# Shaping an antibody against ribosomal protein L29

The target, 50S ribosomal protein L29 from Nitrosopumilus sp.: MNKDNYNGILGQLKAIREKMKKQLEEHFQELSANPTPKRRQKLDLKVALIREALADNYKMIEKEKNKHDNE

The starting antibody Fv: VH: EVQLVQSGAEVKKPGESLKISCKGSGYDFTYSYIGWVRQMPGKGLEWMGFIYPYTGSTNYAPSFQGQVTISADKSISTAYLQWSSLKASDTAMYYCARMGPKSYGFTYASWGQGTLVTVSS VL: DIQMTQSPSSLSASVGDRVTITCRASQSVDDLLAWYQQKPGKAPKLLIYAASRLQSGVPSRFSGSGSGTDFTLTISSLQPEDFATYYCQQDIIGTLTFGQGTKVEIK

Folding the sequences together gives this model.
């Protein structure tokens, strides 16, 4: 658990990030098990969407930190 | 196995339009991000942006937003980089690249051979 | 945007030398950092991803380390074919910025 809980928003964003990383690891494990071509295609899409959401999460955490540093 | 083959070198004049291509094979083009990278003569690598062909969703570096258009045609496994009006400062090598290893980041594992674009008066 | 600063800008070394190149990010990128090699007239080639993971087909003399803001690429025993320019890239936050490059020349 992150002990830097300055407000609930930053803590929630960090928790969401860890959940997304865990989802990606699960998909990576399934991909390494040589799934069918159709299952691979579906997994590739899921990974792409989660990676985009993860990138947005990193941006949101940075933005939230900058607000608190300035205040 | 994975191959990204780019269109040939271009010699253009300022103000002309241009569309260069990057054809992917050996993987599922539709569900893999394709990025574009510029390298001006004697300079380093500059990330321009990427596209996710399935959705057509694009993301651009701020300095390239509105300066180029990234697009894809899934039916022929081809990504494009396009200018409506070239400038001499667009003279550079342009690479396409496919995202590769299973990791959290947008890492480029496979690269095209590059397309040299020369824009001169 | 995150600035990626490489050091040194260039270096000369002999075959067999241990070569170290550093990359510093202006803010934390966790371990989401890649290293690329580019030889003159050729496309870049991925060497290292996730700061320390070796890409398939890359010789084991290449290694990466670091997290947060400070990263290192090491060539344990420089070979003639390692004459190239090396780039780091942060690959998660906003503009996927490359470092300015480090040119490695063989004496």
């Amino acid at each position: 658990m992150n002990k830097d809980n300055y407000n609930g928003i930053l803590g929630q964003l960090k928790a969401i990030r860890e959940k997304m990383k865990k989802q990606l690891e699960e998909h990576f494990q399934e991909l390494s098990a040589n799934p069918t071509p159709k299952r691979r295609q579906k997994l590739d899409l899921k990974v792409a969407l989660i990676r985009e959401a993860l990138a947005d999460n990193y941006k949101m955490i940075e933005k939230e930190k900058n607000k608190h540093d300035n205040e | 196995e994975v191959q990204l083959v780019q269109s040939g070198a271009e010699v253009k004049k300022p103000g002309e339009s241009l569309k260069i291509s990057c054809k992917g094979s050996g993987y599922d083009f539709t569900y893999s991000y394709i990025g574009w990278v510029r390298q001006m003569p004697g300079k380093g690598l500059e990330w321009m942006g990427f596209i996710y062909p399935y959705t057509g969703s694009t993301n651009y570096a701020p300095s390239f937003q509105g300066q180029v258009t990234i697009s894809a045609d899934k039916s022929i496994s081809t990504a494009y980089l396009q200018w409506s009006s070239l400038k001499a400062s667009d003279t550079a090598m342009y690479y396409c690249a496919r995202m590769g290893p299973k990791s959290y980041g947008f890492t480029y594992a496979s690269w095209g051979q590059g397309t040299l674009v020369t824009v001169s008066s | 945007d995150i600035q990626m600063t490489q050091s040194p800008s260039s270096l000369s070394a002999s075959v067999g030398d241990r070569v170290t190149i550093t990359c510093r990010a202006s803010q934390s990128v966790d371990d989401l950092l890649a290293w690329y090699q580019q030889k003159p007239g050729k496309a870049p080639k991925l060497l290292i991803y996730a700061a320390s993971r070796l890409q398939s087909g890359v010789p084991s003399r290449f290694s990466g380390s670091g997290s947060g803001t400070d990263f290192t690429l090491t060539i344990s025993s420089l070979q003639p074919e390692d004459f190239a320019t090396y780039y780091c890239q942060q690959d998660i936050i906003g503009t996927l910025t490359f470092g300015q490059g480090t040119k490695v020349e063989i004496k």

The site is helical, spanning target Arg17 to Glu62, and mixes greasy side chains with charged ones. Numbering runs sequentially along each chain, not by an antibody scheme. All structures and binding outcomes here come from computational prediction, not measurement.

Each candidate is built on, and compared with, the best design so far, called the template. Residues labelled heavy-chain or light-chain are the antibody's.

## The light-chain edge and the central heavy-chain loop

What happens on swapping light-chain aspartate 30 to leucine and leucine 32 to glutamine?

Result: The pair is predicted to diminish binding sharply, leaving no reliable pose. In the template, light-chain Asp30 forms a salt bridge with target Lys21 and a hydrogen bond with Tyr58, whose ring light-chain Leu32 also touches. Leucine can make neither polar bond, a plausible cost.

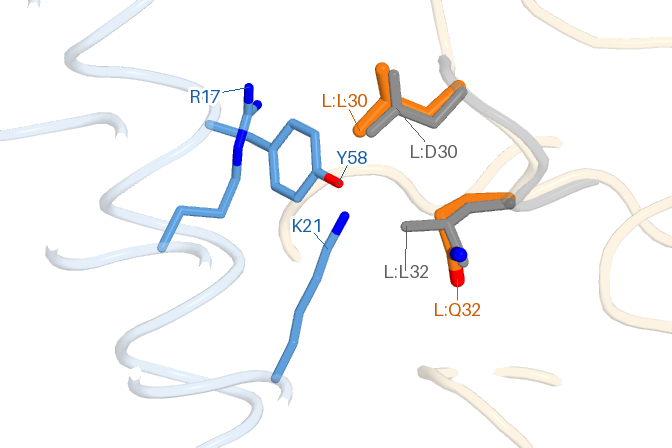
Light-chain Asp30 to Leu and Leu32 to Gln, overlaid on the template's pose near target Lys21 and Tyr58, with old side chains gray, new ones orange and target residues blue. The close-ups each come from a single predicted structure, whose polar contacts are dashed; the text follows the consensus of the predictions, so the two can differ.

How about heavy-chain proline 101 to asparagine, lysine 102 to proline and phenylalanine 106 to tyrosine?

Result: This candidate is a far poorer predicted binder, with no dependable placement. Heavy-chain Lys102 normally lies against target Phe28 and Leu31, and heavy-chain Phe106 against Arg51, Glu52 and Ala55. Moving a rigid proline along the loop may distort it.

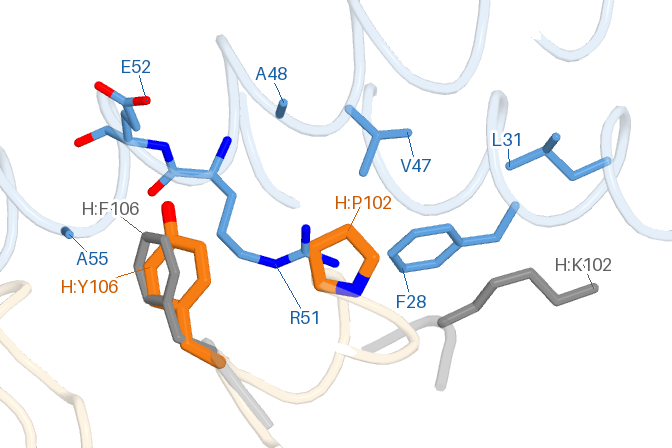
Heavy-chain Lys102 to Pro and Phe106 to Tyr, overlaid on the template's pose near target Phe28, Leu31 and Arg51.

What follows from heavy-chain tyrosine 54 to aspartate with light-chain isoleucine 92 to phenylalanine?

Result: These swaps are predicted to destabilize the complex severely, and the pose becomes uncertain. Aspartate may suit target Leu45 less than the old ring, while phenylalanine may crowd Ala55 and Tyr58, where the isoleucine sits.

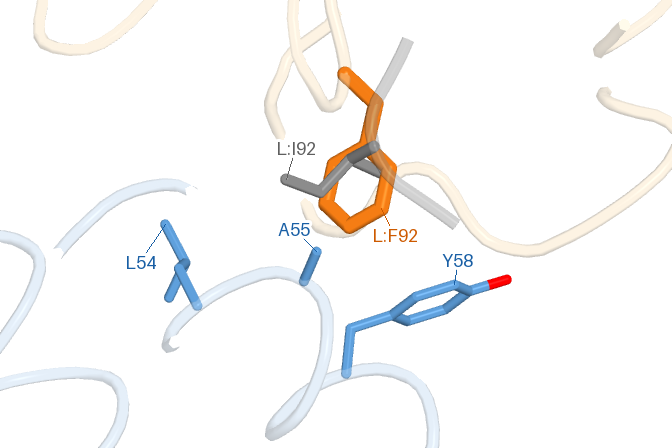
Light-chain Ile92 to Phe beside target Ala55 and Tyr58.

And heavy-chain lysine 102 to serine, tyrosine 104 to arginine and glycine 105 to glutamine?

Result: The candidate is predicted to bind much worse, without a trustworthy pose. The template's heavy-chain Tyr104 nestles among target Lys21, Leu24, Phe28 and Leu54 and hydrogen-bonds to Glu25. Its backbone and that of heavy-chain Gly105 bond to Arg51, so the swaps probably disturb a closely fitted loop.

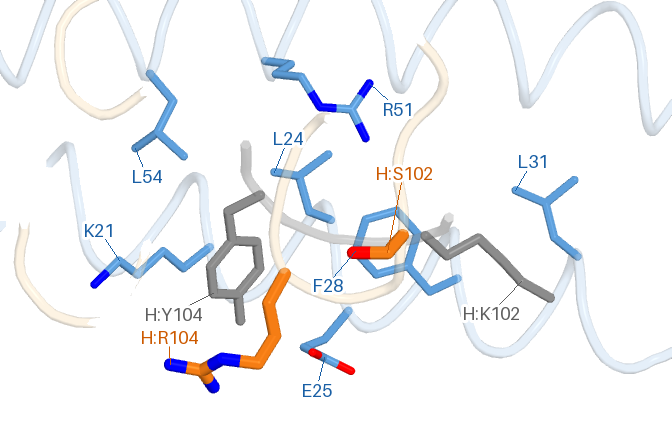
Heavy-chain Tyr104 to Arg and Lys102 to Ser, overlaid on the template's pose near target Leu24, Glu25 and Phe28.

## Around target Arg51 and Tyr58

What comes of heavy-chain glycine 100 to histidine plus light-chain leucine 32 to phenylalanine?

Result: Together they are predicted to boost binding, and both enter the template. Heavy-chain His100 makes a backbone hydrogen bond to target Arg51 where glycine had no steady contact, although heavy-chain Tyr104 loses its own. Light-chain residue 32 shifts from target Tyr58 to Lys21 and Leu54. Light-chain Asp31 and Arg53 gain salt bridges to target Lys21 and Glu25 respectively, perhaps outweighing light-chain Asp30's new closeness to the like-charged Glu18.

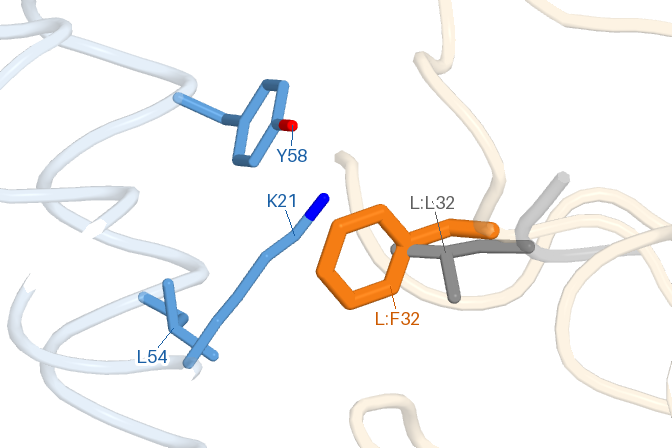
Light-chain Leu32 to Phe among target Lys21, Leu54 and Tyr58.

How does heavy-chain serine 103 to histidine fare alongside glycine 105 to glutamate?

Result: The combination is predicted to be very harmful, yielding no credible pose. Heavy-chain Ser103 holds target Arg51 through a backbone hydrogen bond, and heavy-chain Gly105 grazes it. Larger side chains may not fit this turn.

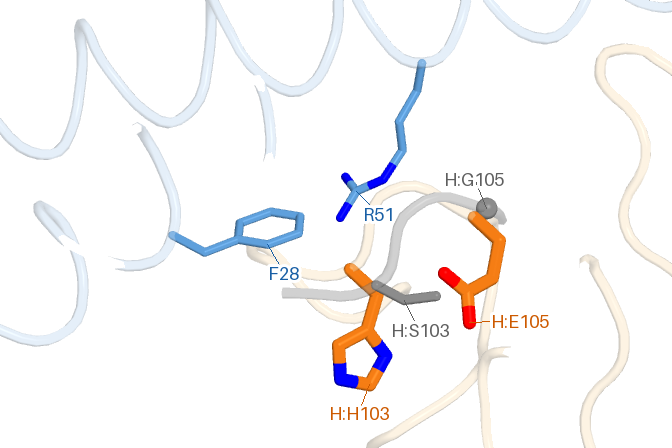
Heavy-chain Ser103 to His and Gly105 to Glu, overlaid on the template's pose near target Phe28 and Arg51.

What about light-chain isoleucine 93 to glutamine alone?

Result: This swap is predicted to be helpful and is kept. Both side chains rest on target Tyr58, so the contacts do not explain the gain. A polar amide may simply suit this edge of the site.

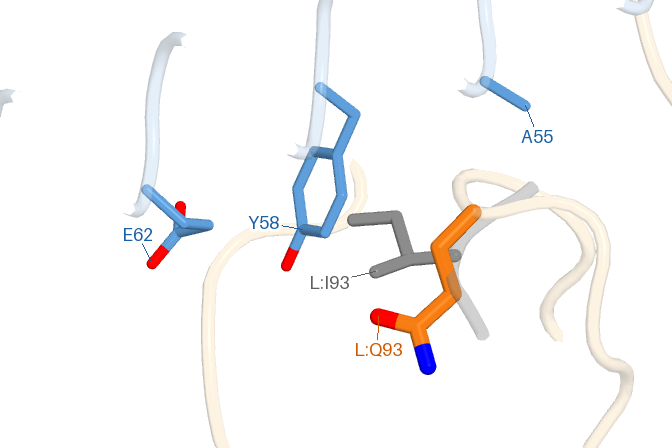
Light-chain Ile93 to Gln near target Tyr58 and Glu62.

## The patches at target Leu45 and Phe28

What is the effect of heavy-chain tyrosine 31 to phenylalanine with light-chain glutamine 93 to leucine?

Result: The candidate is a poorer predicted binder. The new ring retains target Gln41 and Asp44 and adds Leu45, and the leucine still meets Tyr58. However, heavy-chain Asp28 approaches the similarly charged target Asp44, and heavy-chain Tyr104 leaves Phe28, either of which could contribute.

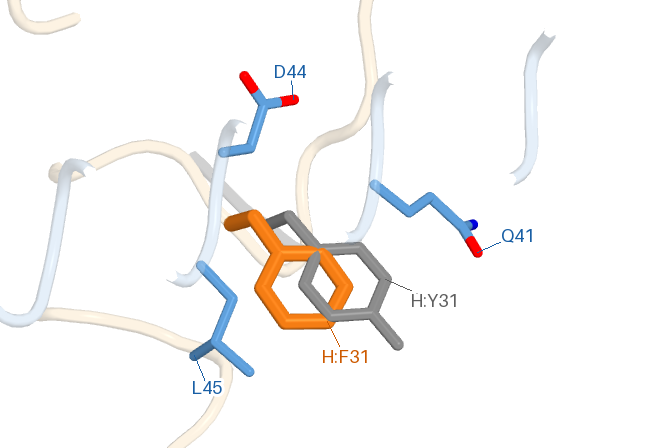
Heavy-chain Tyr31 to Phe beside target Gln41, Asp44 and Leu45.

Where do heavy-chain tyrosine 104 to glutamate and light-chain aspartate 30 to tyrosine lead?

Result: They are predicted to destabilize the complex greatly, and no convincing pose emerges. Glutamate would put negative charge beside target Glu25, the old ring's hydrogen-bond partner. The light-chain tyrosine cannot keep aspartate's salt bridges to target Arg17 and Lys21.

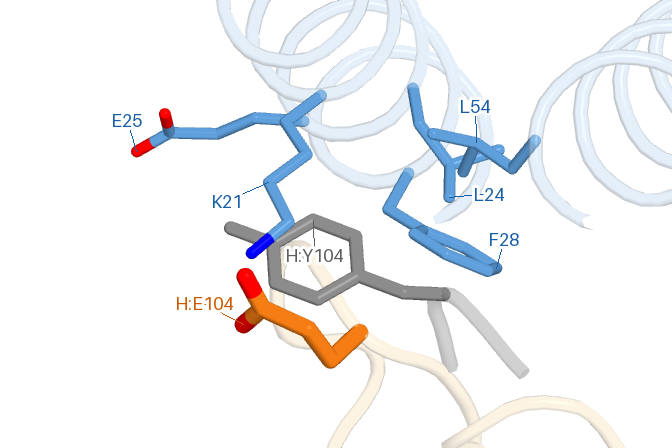
Heavy-chain Tyr104 to Glu near target Leu24, Glu25 and Phe28.

What if heavy-chain serine 57 goes to lysine and tyrosine 104 to histidine?

Result: This candidate is predicted to bind better and becomes the template. Heavy-chain Lys57 forms a salt bridge with target Glu52, where serine had no lasting contact. Heavy-chain His104 only brushes the tyrosine's patch and lacks its bond to Glu25. The new charge pair looks the likelier benefit, though neither swap is tested alone.

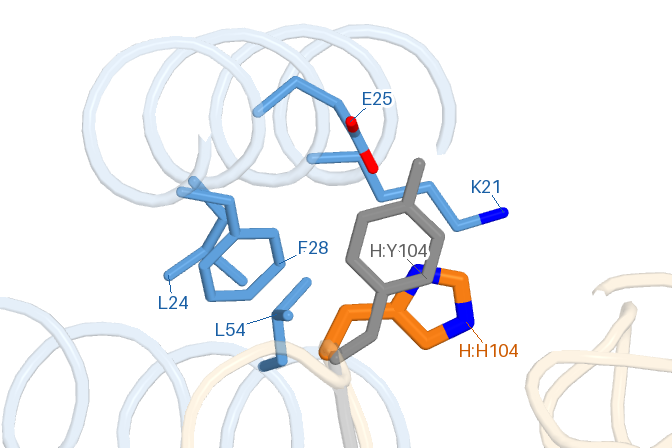
Heavy-chain Tyr104 to His near target Lys21, Leu24 and Phe28.

How do heavy-chain tyrosine 31 to serine and proline 101 to lysine compare?

Result: The pair is predicted to diminish binding. Where proline only skimmed the target, lysine gains a salt bridge to Asp44 and a backbone bond to Arg51. But serine trades the ring's contacts with target Gln41 and Leu45 for Asp44, and heavy-chain Lys102 loses Leu31. The lost packing may outweigh the new bonds.

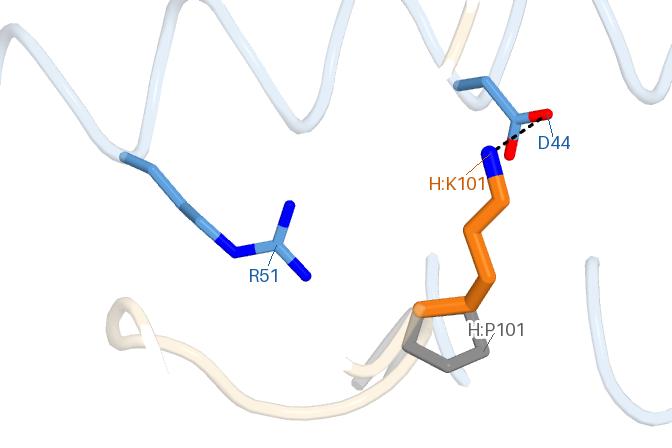
Heavy-chain Pro101 to Lys with target Asp44 and Arg51.

What of heavy-chain tyrosine 52 to aspartate and glycine 105 to asparagine, with light-chain glutamine 93 to methionine?

Result: Far worse binding is predicted, with no secure pose. Aspartate replaces a ring covering the nonpolar target Leu45 and Ala48, and asparagine may strain the backbone that bonds to Arg51. Methionine's effect at target Tyr58 cannot be separated out.

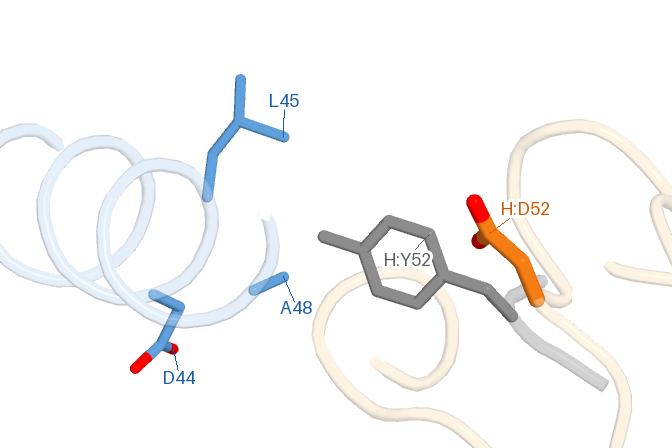
Heavy-chain Tyr52 to Asp, overlaid on the template's pose near target Asp44, Leu45 and Ala48.

And heavy-chain tyrosine 31 to isoleucine together with histidine 104 to phenylalanine?

Result: These swaps are predicted to be strongly harmful. Phenylalanine presses against target Lys21, Leu24, Glu25 and Phe28 but has no polar group to offer Glu25. Isoleucine touches Asp44 instead of Gln41 and Leu45, and heavy-chain Lys102 again loses Leu31. The contacts only partly explain so large a drop.

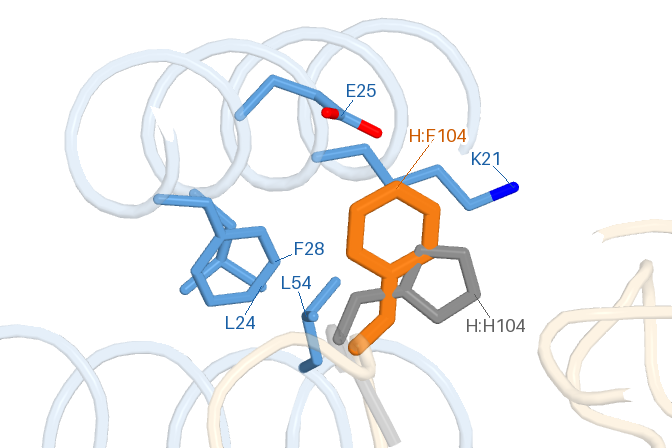
Heavy-chain His104 to Phe among target Lys21, Leu24, Glu25 and Phe28.

## Around target Glu52

What results from heavy-chain aspartate 28 to serine, tyrosine 52 to phenylalanine and phenylalanine 106 to tyrosine?

Result: The trio is predicted to be harmless but no improvement, so the template stands. Serine gains a hydrogen bond to target Asp44. Heavy-chain Phe52 still covers Leu45 and Ala48, suggesting the hydroxyl is dispensable, while heavy-chain Tyr106 keeps Arg51 but loses Glu52.

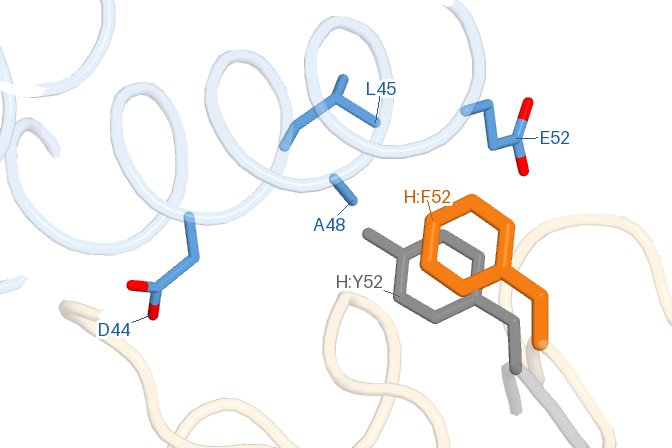
Heavy-chain Tyr52 to Phe beside target Leu45 and Ala48.

What does heavy-chain phenylalanine 106 to aspartate do by itself?

Result: It is predicted to diminish binding drastically. The ring lies against target Arg51 and Glu52, whereas aspartate scarcely reaches Arg51, and heavy-chain Tyr33 also loses its packing against Glu52. A broad ring apparently serves better than a short acid, which Glu52 may repel.

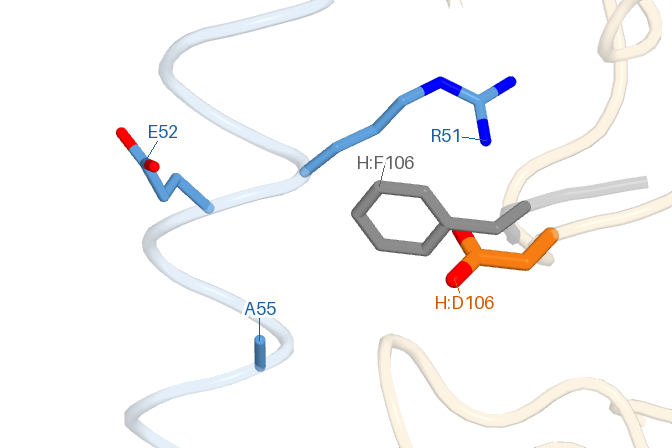
Heavy-chain Phe106 to Asp near target Arg51 and Glu52.

How about heavy-chain tyrosine 33 to histidine, with light-chain phenylalanine 32 to leucine and isoleucine 92 to valine?

Result: The set is predicted to stabilize the complex, and all three are carried forward. Histidine preserves the contact with target Ala48 and the hydrogen bond to Glu52. The restored leucine moves from target Lys21 and Leu54 back to Tyr58, which valine also touches. Heavy-chain His104 settles against Lys21 and Leu24, so smaller neighbours may allow a closer fit.

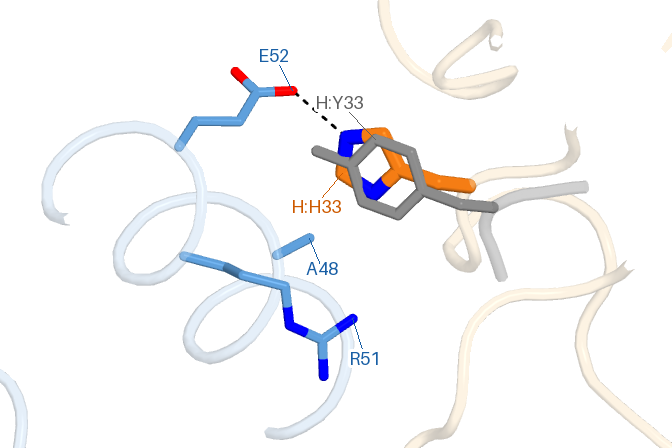
Heavy-chain Tyr33 to His beside target Ala48 and Glu52.

What happens with light-chain aspartate 30 to serine and glycine 94 to arginine?

Result: The candidate is predicted to bind worse and is set aside. Where glycine hardly met the target, arginine adds salt bridges to Glu52 and Asp56. Serine, though, gives up the Lys21 salt bridge and Tyr58 hydrogen bond, and heavy-chain His33 slips off Ala48. These losses seem to dominate.

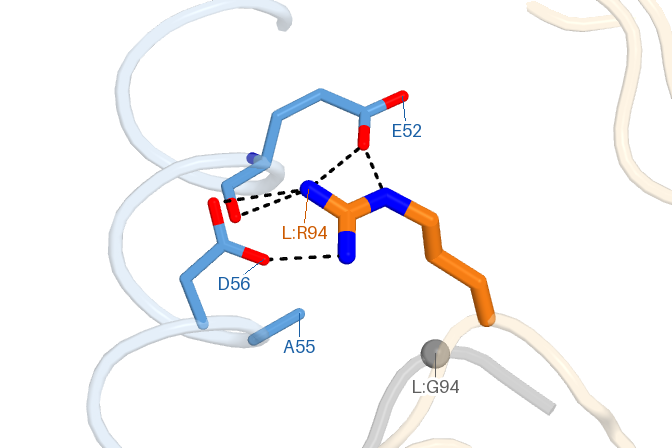
Light-chain Gly94 to Arg near target Glu52 and Asp56.

## What the target wants

The best design is the template that introduces heavy-chain His33, a far better predicted binder than the start: VH: EVQLVQSGAEVKKPGESLKISCKGSGYDFTYSHIGWVRQMPGKGLEWMGFIYPYTGKTNYAPSFQGQVTISADKSISTAYLQWSSLKASDTAMYYCARMHPKSHGFTYASWGQGTLVTVSS VL: DIQMTQSPSSLSASVGDRVTITCRASQSVDDLLAWYQQKPGKAPKLLIYAASRLQSGVPSRFSGSGSGTDFTLTISSLQPEDFATYYCQQDVQGTLTFGQGTKVEIK

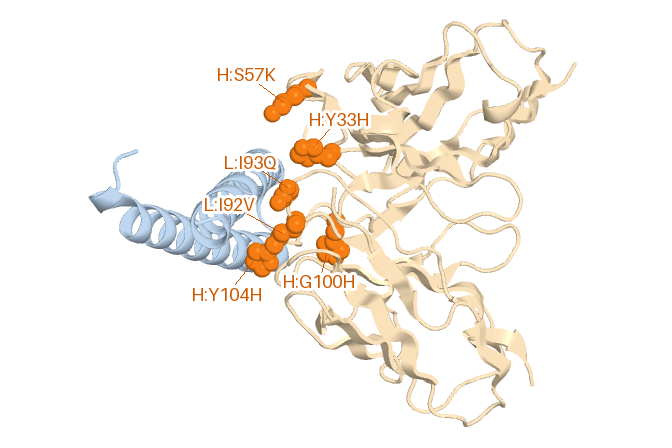
The final complex, with the target pale blue, the antibody pale orange and side chains that differ from the start as orange spheres.

The predictions favor a heavy-chain loop whose backbone bonds to target Arg51 through His100, Ser103 and Gly105, with Lys102 lying across Phe28 and Leu31. Heavy-chain position 104 appears to suit a ring that can hydrogen-bond to Glu25, as histidine does in the final model. Heavy-chain Tyr31 and rings at 52 and 54 cover target Leu45, another ring at 106 meets Arg51, and His33 and Lys57 engage Glu52.

On the light chain, they favor Asp30 and Asp31 facing target Lys21, Arg53 facing Glu25, and Leu32, Val92 and polar Gln93 around Tyr58.

They disfavor acids in place of the heavy-chain rings, enlarging heavy-chain Gly105, and replacing heavy-chain Tyr31 or light-chain Asp30. Of these, only aspartate at heavy-chain 106 is tested alone, so the other cautions are inferences from combined swaps.